Researcher: The surface this antibody Fv covers on a bacterial excisionase includes an arginine-bearing helix, the loop after it and neighbouring strands.

The target sequence is: MLEWVTIQKLAGESGYTVAALRAKISRGDFIEGYHWRKSRDGRVQFKIEAYNEWVSGERLELKSVATA

The starting Fv is: VH: QVQLVQSGAEVKKPGASVKVSCKASGYTSLGYEIHWVRQAPGQGLEWMGTIVMITGATNYAQKFQGRVSMTRDTSTSTVYMELSSLRYEDTAVYYCARKRLFNIGASGSGDPPYEIYWGQGTLVTVSS VL: QSVLTQPASVSGSPGQSITISCTGTSSDEVDIDLVSWYQQHPGKAPKLMIYEVSKRPSGVSSRFSGSKSGNTASLTISGLQAEDEADYYCFSFLRDLTWVFGGGTKLTVL

Computed backbone of the complex, before any changes:
């Protein structure tokens, strides 16, 4: 089971459009280095677990993401 | 309230490197990213890259890949932008800009996605 | 050359409306639905005027409006005033989520 998926796969599984997910990144909903990153070939990849946490309403500041 | 204070102007020779700092002050969380945008004299705005305070993740414009490095010190709320192998065309004002993160679709705080604070700019002059 | 193309300059008289265009080279490269507009007066940092094509931040005059058609975003300033004289930049994201600014447009109020 993959832990990271392309933005296209996440859109297909979540029911959001790719455009909606890109707008959420632009608004600061998803954090680079936690929810998403670029793979070596430059494609945007989402961590499925982090996306699910976002759906559940967990605030990142409350989770203390700063694990130095 | 939130202020971004950048380090002072620099004069460098071609081939050298420059490191510009940007310190956030005021009551701020680490829920932000810092963008670097430069503007050569009489020219337009040019995005260089971003660094996320909490994760340290960086994203660089292709033009600067290999010459730019962004780092941060979360204990002092300071970011650094280092540009190496300087050329005359790197003469510009360098701005840092803070963009808020942690919009939480389920959170009641839904901060506006457009909240951006700019530093005062740092003039870097590359001359022999 | 930027992937977002703007006219180099536009002008208008006080009280008129003007429109500044911002055209992407390809919909596959530039996200026209996420275009923002920045105003910059000489010696000052840019100020956000419009985001996501047509949304106006709190505190920005309703004289500023945005729209899009096809692969072109437009900034319209109605009721031109002398203080509107500035440089205007469109801005958006590439597919890989890097930022891009247009080349800028100098607005002169005559």

How do they meet?

Modeller: The structures here are computed, so every binding effect is a prediction rather than a measurement. H: and L: mark the heavy and light chains, target residues have no prefix, and numbering is sequential along each chain. Light-chain carboxylates pair with R22, R27 and K38, while L:L97 rests against I25, W36 and V44. CDR-H2 meets E32 and G33, and CDR-H3 runs across S26, G28 and I31 toward R59 and L60.

Researcher: What effect do H:T50H, H:N103K and H:I104N together have on binding?

Modeller: Neutral, as predicted. In CDR-H2, H:H50 gains a hydrogen bond to E32. In CDR-H3, H:K103 packs against R59 and hydrogen-bonds to it through its backbone, but H:N104 gives up most of the isoleucine's contact there. Gains and losses may cancel, and the start remains the running best.

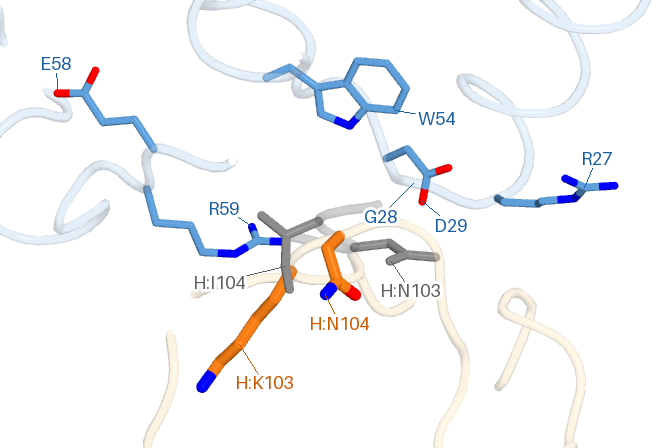
H:I104N and H:N103K near D29, W54 and R59, with old side chains gray, new ones orange and target residues blue. Each close-up shows one of several predicted models, with close polar atoms joined by dashes; some don't hold up in repeat predictions, and the text doesn't count them.

Researcher: Does a variant with H:L101F, L:F93Y and L:L97T bind more tightly than the running best?

Modeller: No, it is predicted to bind far less tightly, with no reliable placement. The original CDR3 residues pack closely: H:L101 against G28 and I31, L:F93 against S26, and L:L97 against its hydrophobic patch. Added bulk or polarity could spoil that fit, but the blame cannot be assigned.

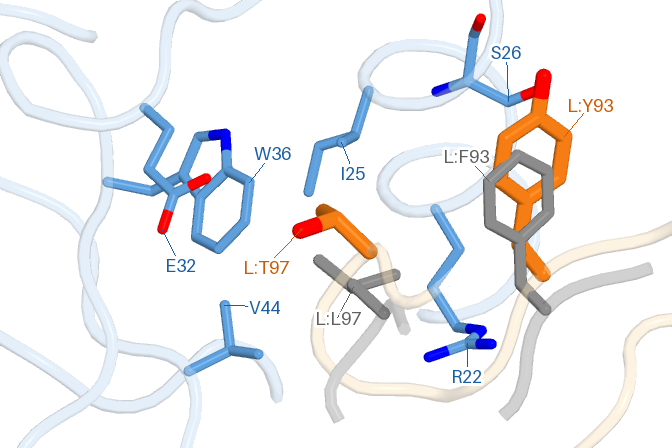
L:L97T and L:F93Y laid onto the earlier pose, near I25, S26, W36 and V44.

Researcher: Does H:G105P raise, lower or preserve binding?

Modeller: It preserves predicted binding, so the running best stands. This CDR-H3 glycine grazes W54, while proline grazes G57 instead, and H:I104 loses its packing against R59. Proline restricts the backbone without finding substantial contact.

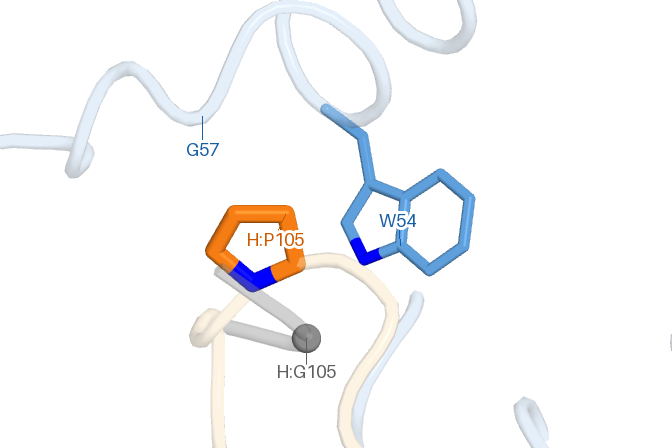
H:G105P beside W54 and G57.

Researcher: What is the effect of combining H:N103G, H:G105P and H:S109Y?

Modeller: Positive in the prediction, and this becomes the running best. Where asparagine only skims G28 and D29, H:G103 makes a backbone-to-backbone hydrogen bond with D29. H:P105 now packs against W54 and H:F102 against G28, while H:Y109, like the serine, has no steady contact. Glycine may permit a turn that seats the proline, though all that is isolated is that proline alone is insufficient.

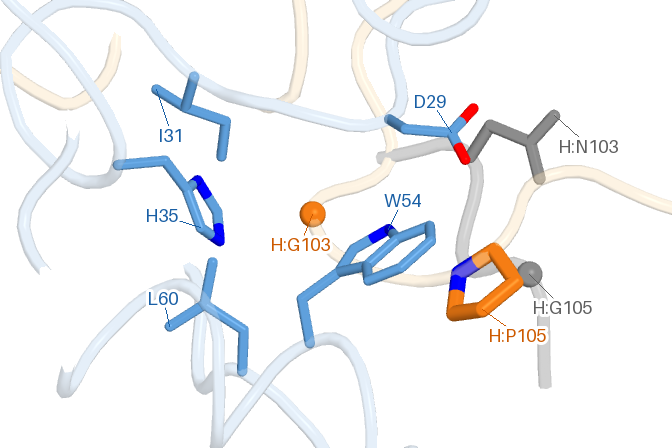
H:N103G and H:G105P near D29 and W54, with the old binder laid onto the new pose.

Researcher: Does adding H:K99N make binding tighter?

Modeller: No, the expected binding is much weaker, and the complex has no dependable pose. This CDR-H3 lysine lies against S26 and hydrogen-bonds to the backbone of I25 and S26. Asparagine is probably too short to reach those carbonyls.

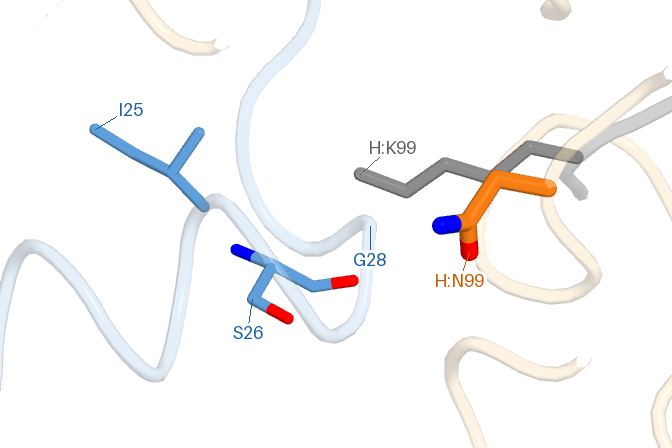
H:K99N laid onto the earlier pose, near I25, S26 and G28.

Researcher: Do H:T58E, L:D31H and L:F93Y raise, lower or preserve binding?

Modeller: They lower predicted binding sharply, leaving the placement uncertain. Histidine removes the CDR-L1 carboxylate that pairs with R22, tyrosine adds a hydroxyl to the ring against S26, and glutamate puts negative charge at a position skirting E32. Any could contribute. L:F93Y recurs in a large loss, but again with other substitutions.

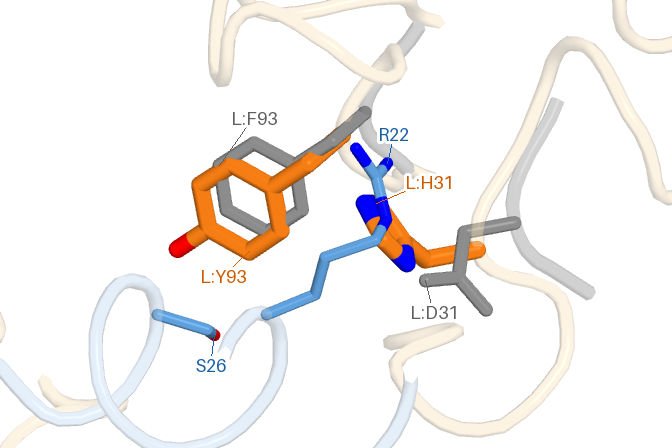
L:D31H and L:F93Y laid onto the earlier pose, beside R22 and S26.

Researcher: What does L:E52Q alone do to binding?

Modeller: The computed effect is strongly negative, with no trustworthy pose. This CDR-L2 glutamate forms a salt bridge with R27. Glutamine is nearly the same size but neutral, which suggests that the charge itself matters.

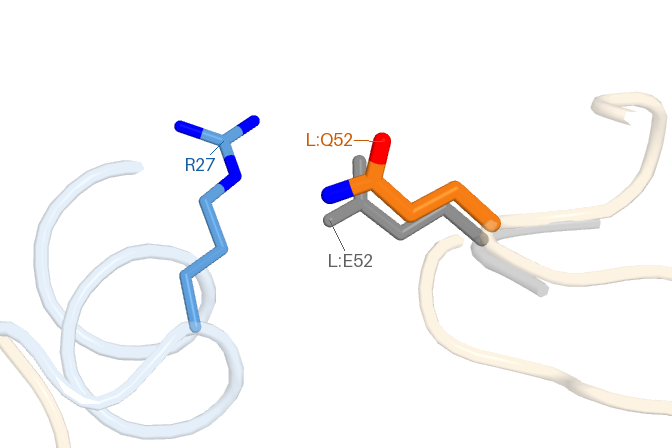
L:E52Q laid onto the earlier pose, beside R27.

Researcher: Does the variant with H:V52Y, H:A106K and H:Y114W bind more tightly?

Modeller: No, less tightly, by prediction. Glancing contacts become packing, with H:Y52 against I31 and E32 and H:W114 against R27. However, H:K106 loses alanine's faint contact with R27 and D29, H:F102 stops packing against G28, and the H:G103 bond to D29 disappears. The larger rings apparently do not compensate for unsettling CDR-H3.

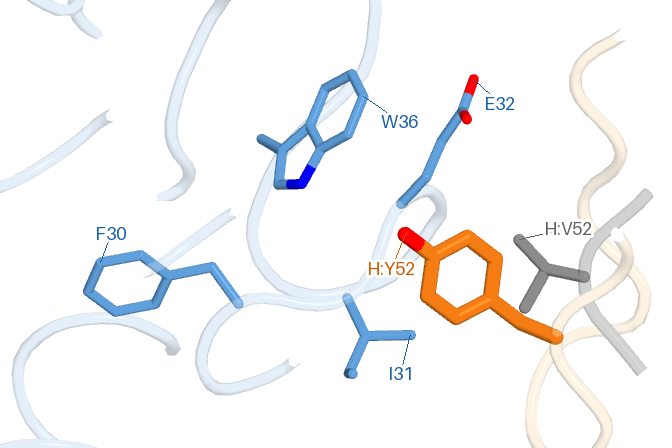
H:V52Y near F30, I31, E32 and W36.

Researcher: Is binding raised, lowered or preserved by L:D96E?

Modeller: Greatly lowered in the model, which cannot place the variant with confidence. This CDR-L3 aspartate forms a salt bridge with K38. Glutamate keeps the charge but adds a methylene, so the site seems sensitive to length.

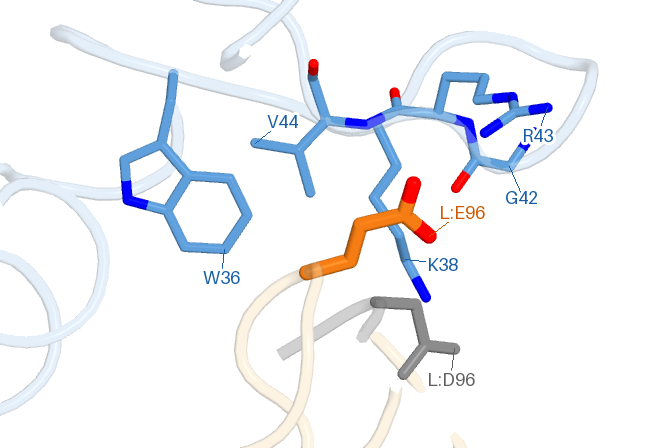
L:D96E laid onto the earlier pose, near W36, K38 and V44.

Researcher: What is the effect of H:G31L?

Modeller: Predicted to be positive, so it joins the running best. The CDR-H1 glycine brushes L62, and leucine only brushes I31, L60 and E61. Elsewhere, H:I104 gains packing against G57 and L:E52 against R27, while L:L34 loses it against R22. The leucine's own contacts do not explain the gain, which may be indirect.

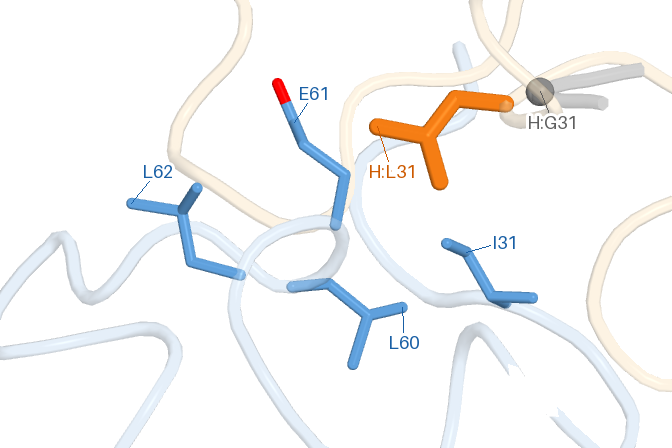
H:G31L near I31, L60, E61 and L62.

Researcher: Does the L:L34T variant bind more tightly than that?

Modeller: No, about as tightly in the prediction, and it is not kept. In CDR-L1, leucine covers A23 and S26, threonine only S26. L:R95 now packs against R22, bringing like charges close, while the L:L94 backbone bond to R22 and the L:E52 packing against R27 go. The smaller residue seems tolerated despite this reshuffling.

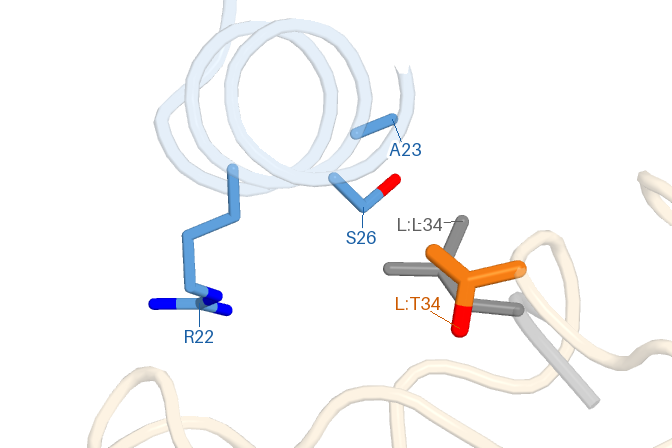
L:L34T beside R22, A23 and S26.

Researcher: Does H:G108Y raise, lower or preserve binding?

Modeller: It lowers modelled binding greatly. The CDR-H3 glycine has no steady contact, whereas tyrosine packs against L62. But the pose shifts, losing the H:G103 bond to D29, the L:D31 salt bridge with R22 and the L:F93 packing against I25. The loop may need glycine's small size or flexibility here.

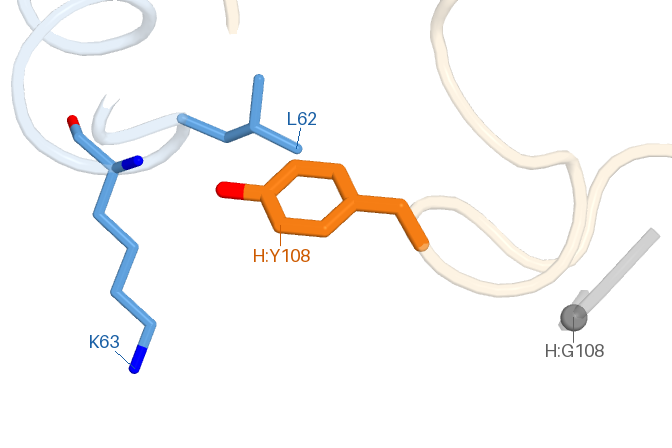
H:G108Y near L62 and K63, with the old binder laid onto the new pose.

Researcher: How does H:N59F affect binding?

Modeller: Very negatively, the prediction says. In the running best, this CDR-H2 asparagine only skims E32 and K38. Phenylalanine packs against W36 and K38, but the binder moves. L:D96 loses its backbone bond to K38, and packing goes between L:E52 and R27 and between L:F93 and I25. The ring seems to gain its place at the light chain's expense.

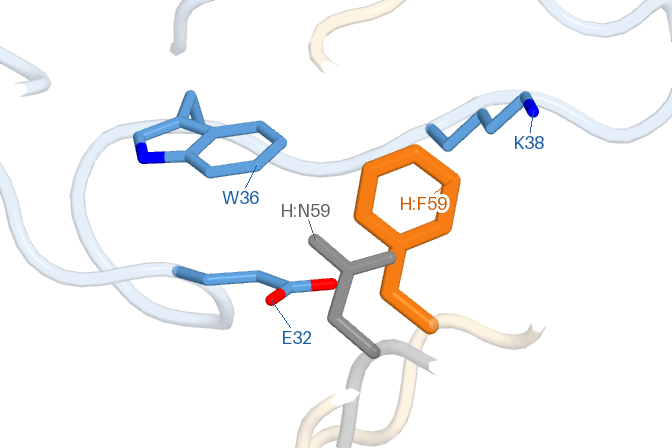
H:N59F beside E32, W36 and K38.

Researcher: Is binding tighter with L:L97S?

Modeller: No, it is expected to be far weaker, and no convincing pose emerges. Small, polar serine probably cannot cover I25, W36 and V44 as leucine does. That fits the earlier variant containing L:L97T, and here the position is isolated.

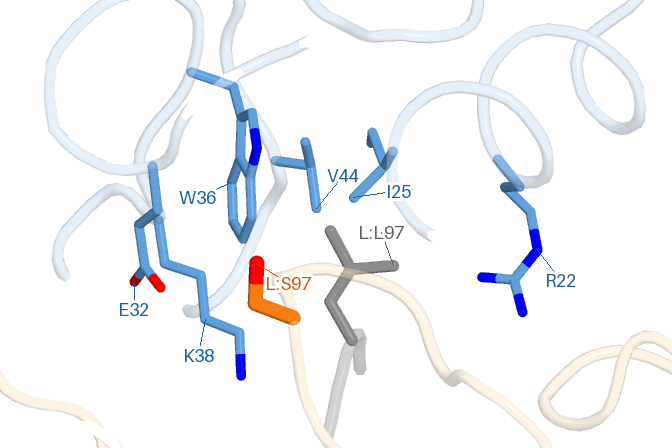
L:L97S laid onto the earlier pose, near I25, W36 and V44.

Researcher: Does H:I104P raise, lower or preserve binding?

Modeller: It lowers predicted binding. Isoleucine packs against G57 and R59, and its backbone hydrogen-bonds to W54. Proline keeps only the R59 packing. Its lack of an amide hydrogen could explain the missing bond.

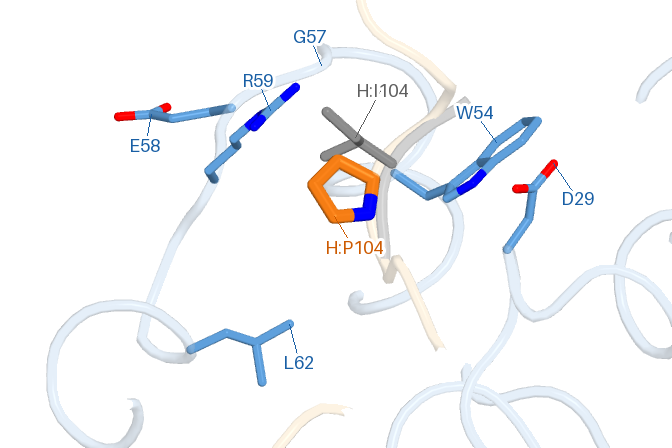
H:I104P near W54, G57 and R59.

Researcher: What is the joint effect of H:G103D, H:I104N and H:S107L?

Modeller: Negative, as computed. H:D103 and H:N104 merely graze R59, losing the backbone bonds to G28, D29 and W54, and H:L107 loses serine's faint touch on R27. New contacts, including H:Y109 bonding to D29, apparently cannot offset this and the light-chain contacts lost at I25, R27 and K38. H:I104N also appears in a neutral variant, so it cannot be singled out.

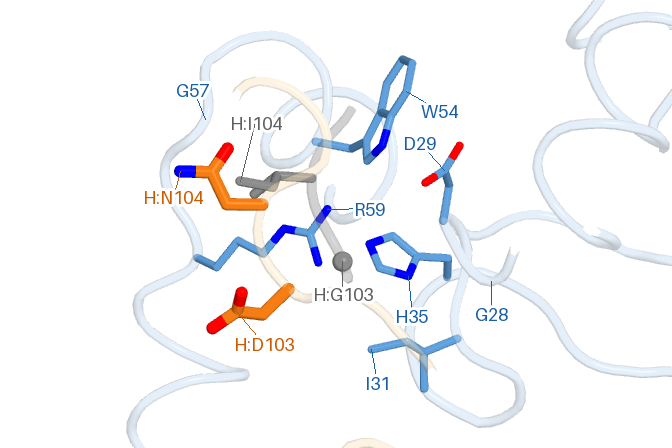
H:G103D and H:I104N near G28, D29, W54 and R59.

Researcher: Does the variant with H:A57R, H:G103S and L:T98V bind more tightly?

Modeller: No, far less tightly by prediction, with its placement unresolved. In the running best, H:A57 rests against E32, H:G103 bonds to the G28 and D29 backbone, and L:T98 scarcely reaches K38. Arginine may crowd its site, or serine may disfavor the turn, but the effects cannot be separated.

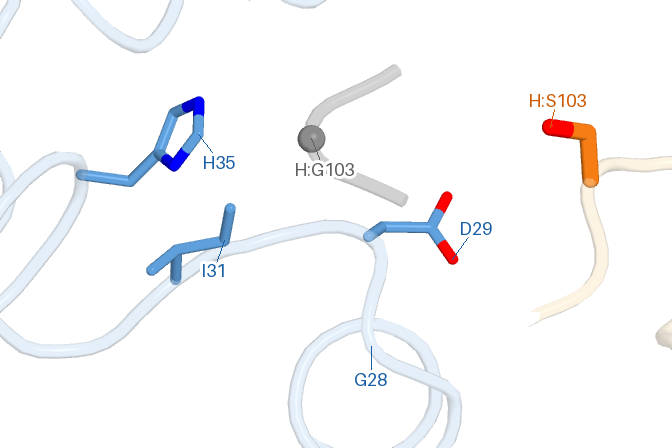
H:G103S laid onto the earlier pose, near G28, D29, I31 and H35.

Researcher: Which design comes out best overall?

Modeller: The one carrying H:G31L, H:N103G, H:G105P and H:S109Y, with the light chain unchanged. Its predicted binding is far better than the start's, and its interface is modelled with moderate confidence.

Its sequence is: VH: QVQLVQSGAEVKKPGASVKVSCKASGYTSLLYEIHWVRQAPGQGLEWMGTIVMITGATNYAQKFQGRVSMTRDTSTSTVYMELSSLRYEDTAVYYCARKRLFGIPASGYGDPPYEIYWGQGTLVTVSS VL: QSVLTQPASVSGSPGQSITISCTGTSSDEVDIDLVSWYQQHPGKAPKLMIYEVSKRPSGVSSRFSGSKSGNTASLTISGLQAEDEADYYCFSFLRDLTWVFGGGTKLTVL

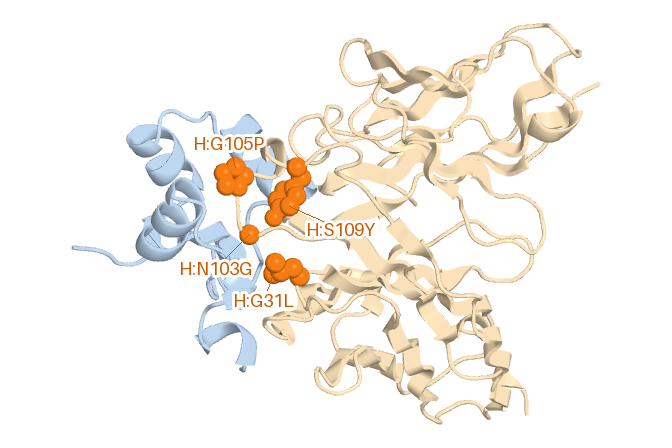
The whole final complex, with the target pale blue, the binder pale orange and side chains that differ from the start as orange spheres.

Researcher: What does this target want from a binder?

Modeller: The predictions favor acidic side chains facing its basic ones: L:E52 at R27, the short L:D96 near K38 and, on less direct evidence, L:D31 at R22. They also favor hydrophobic L:L97 over I25, W36 and V44, and the long, positive H:K99 reaching the S26 backbone.

In CDR-H3, they favor a backbone that can hydrogen-bond to G28, D29 and W54, as it does with H:G103, H:I104 and H:P105 together. Leucine is preferred to glycine at H:31, whereas L:34 accepts leucine or threonine.

They argue against neutralizing L:E52, lengthening L:D96, shortening H:K99, making L:L97 small and polar, or putting proline at H:104. They also disfavor the aromatic rings tried at H:59 and H:108, where new packing comes with a shifted pose and the loss of established contacts.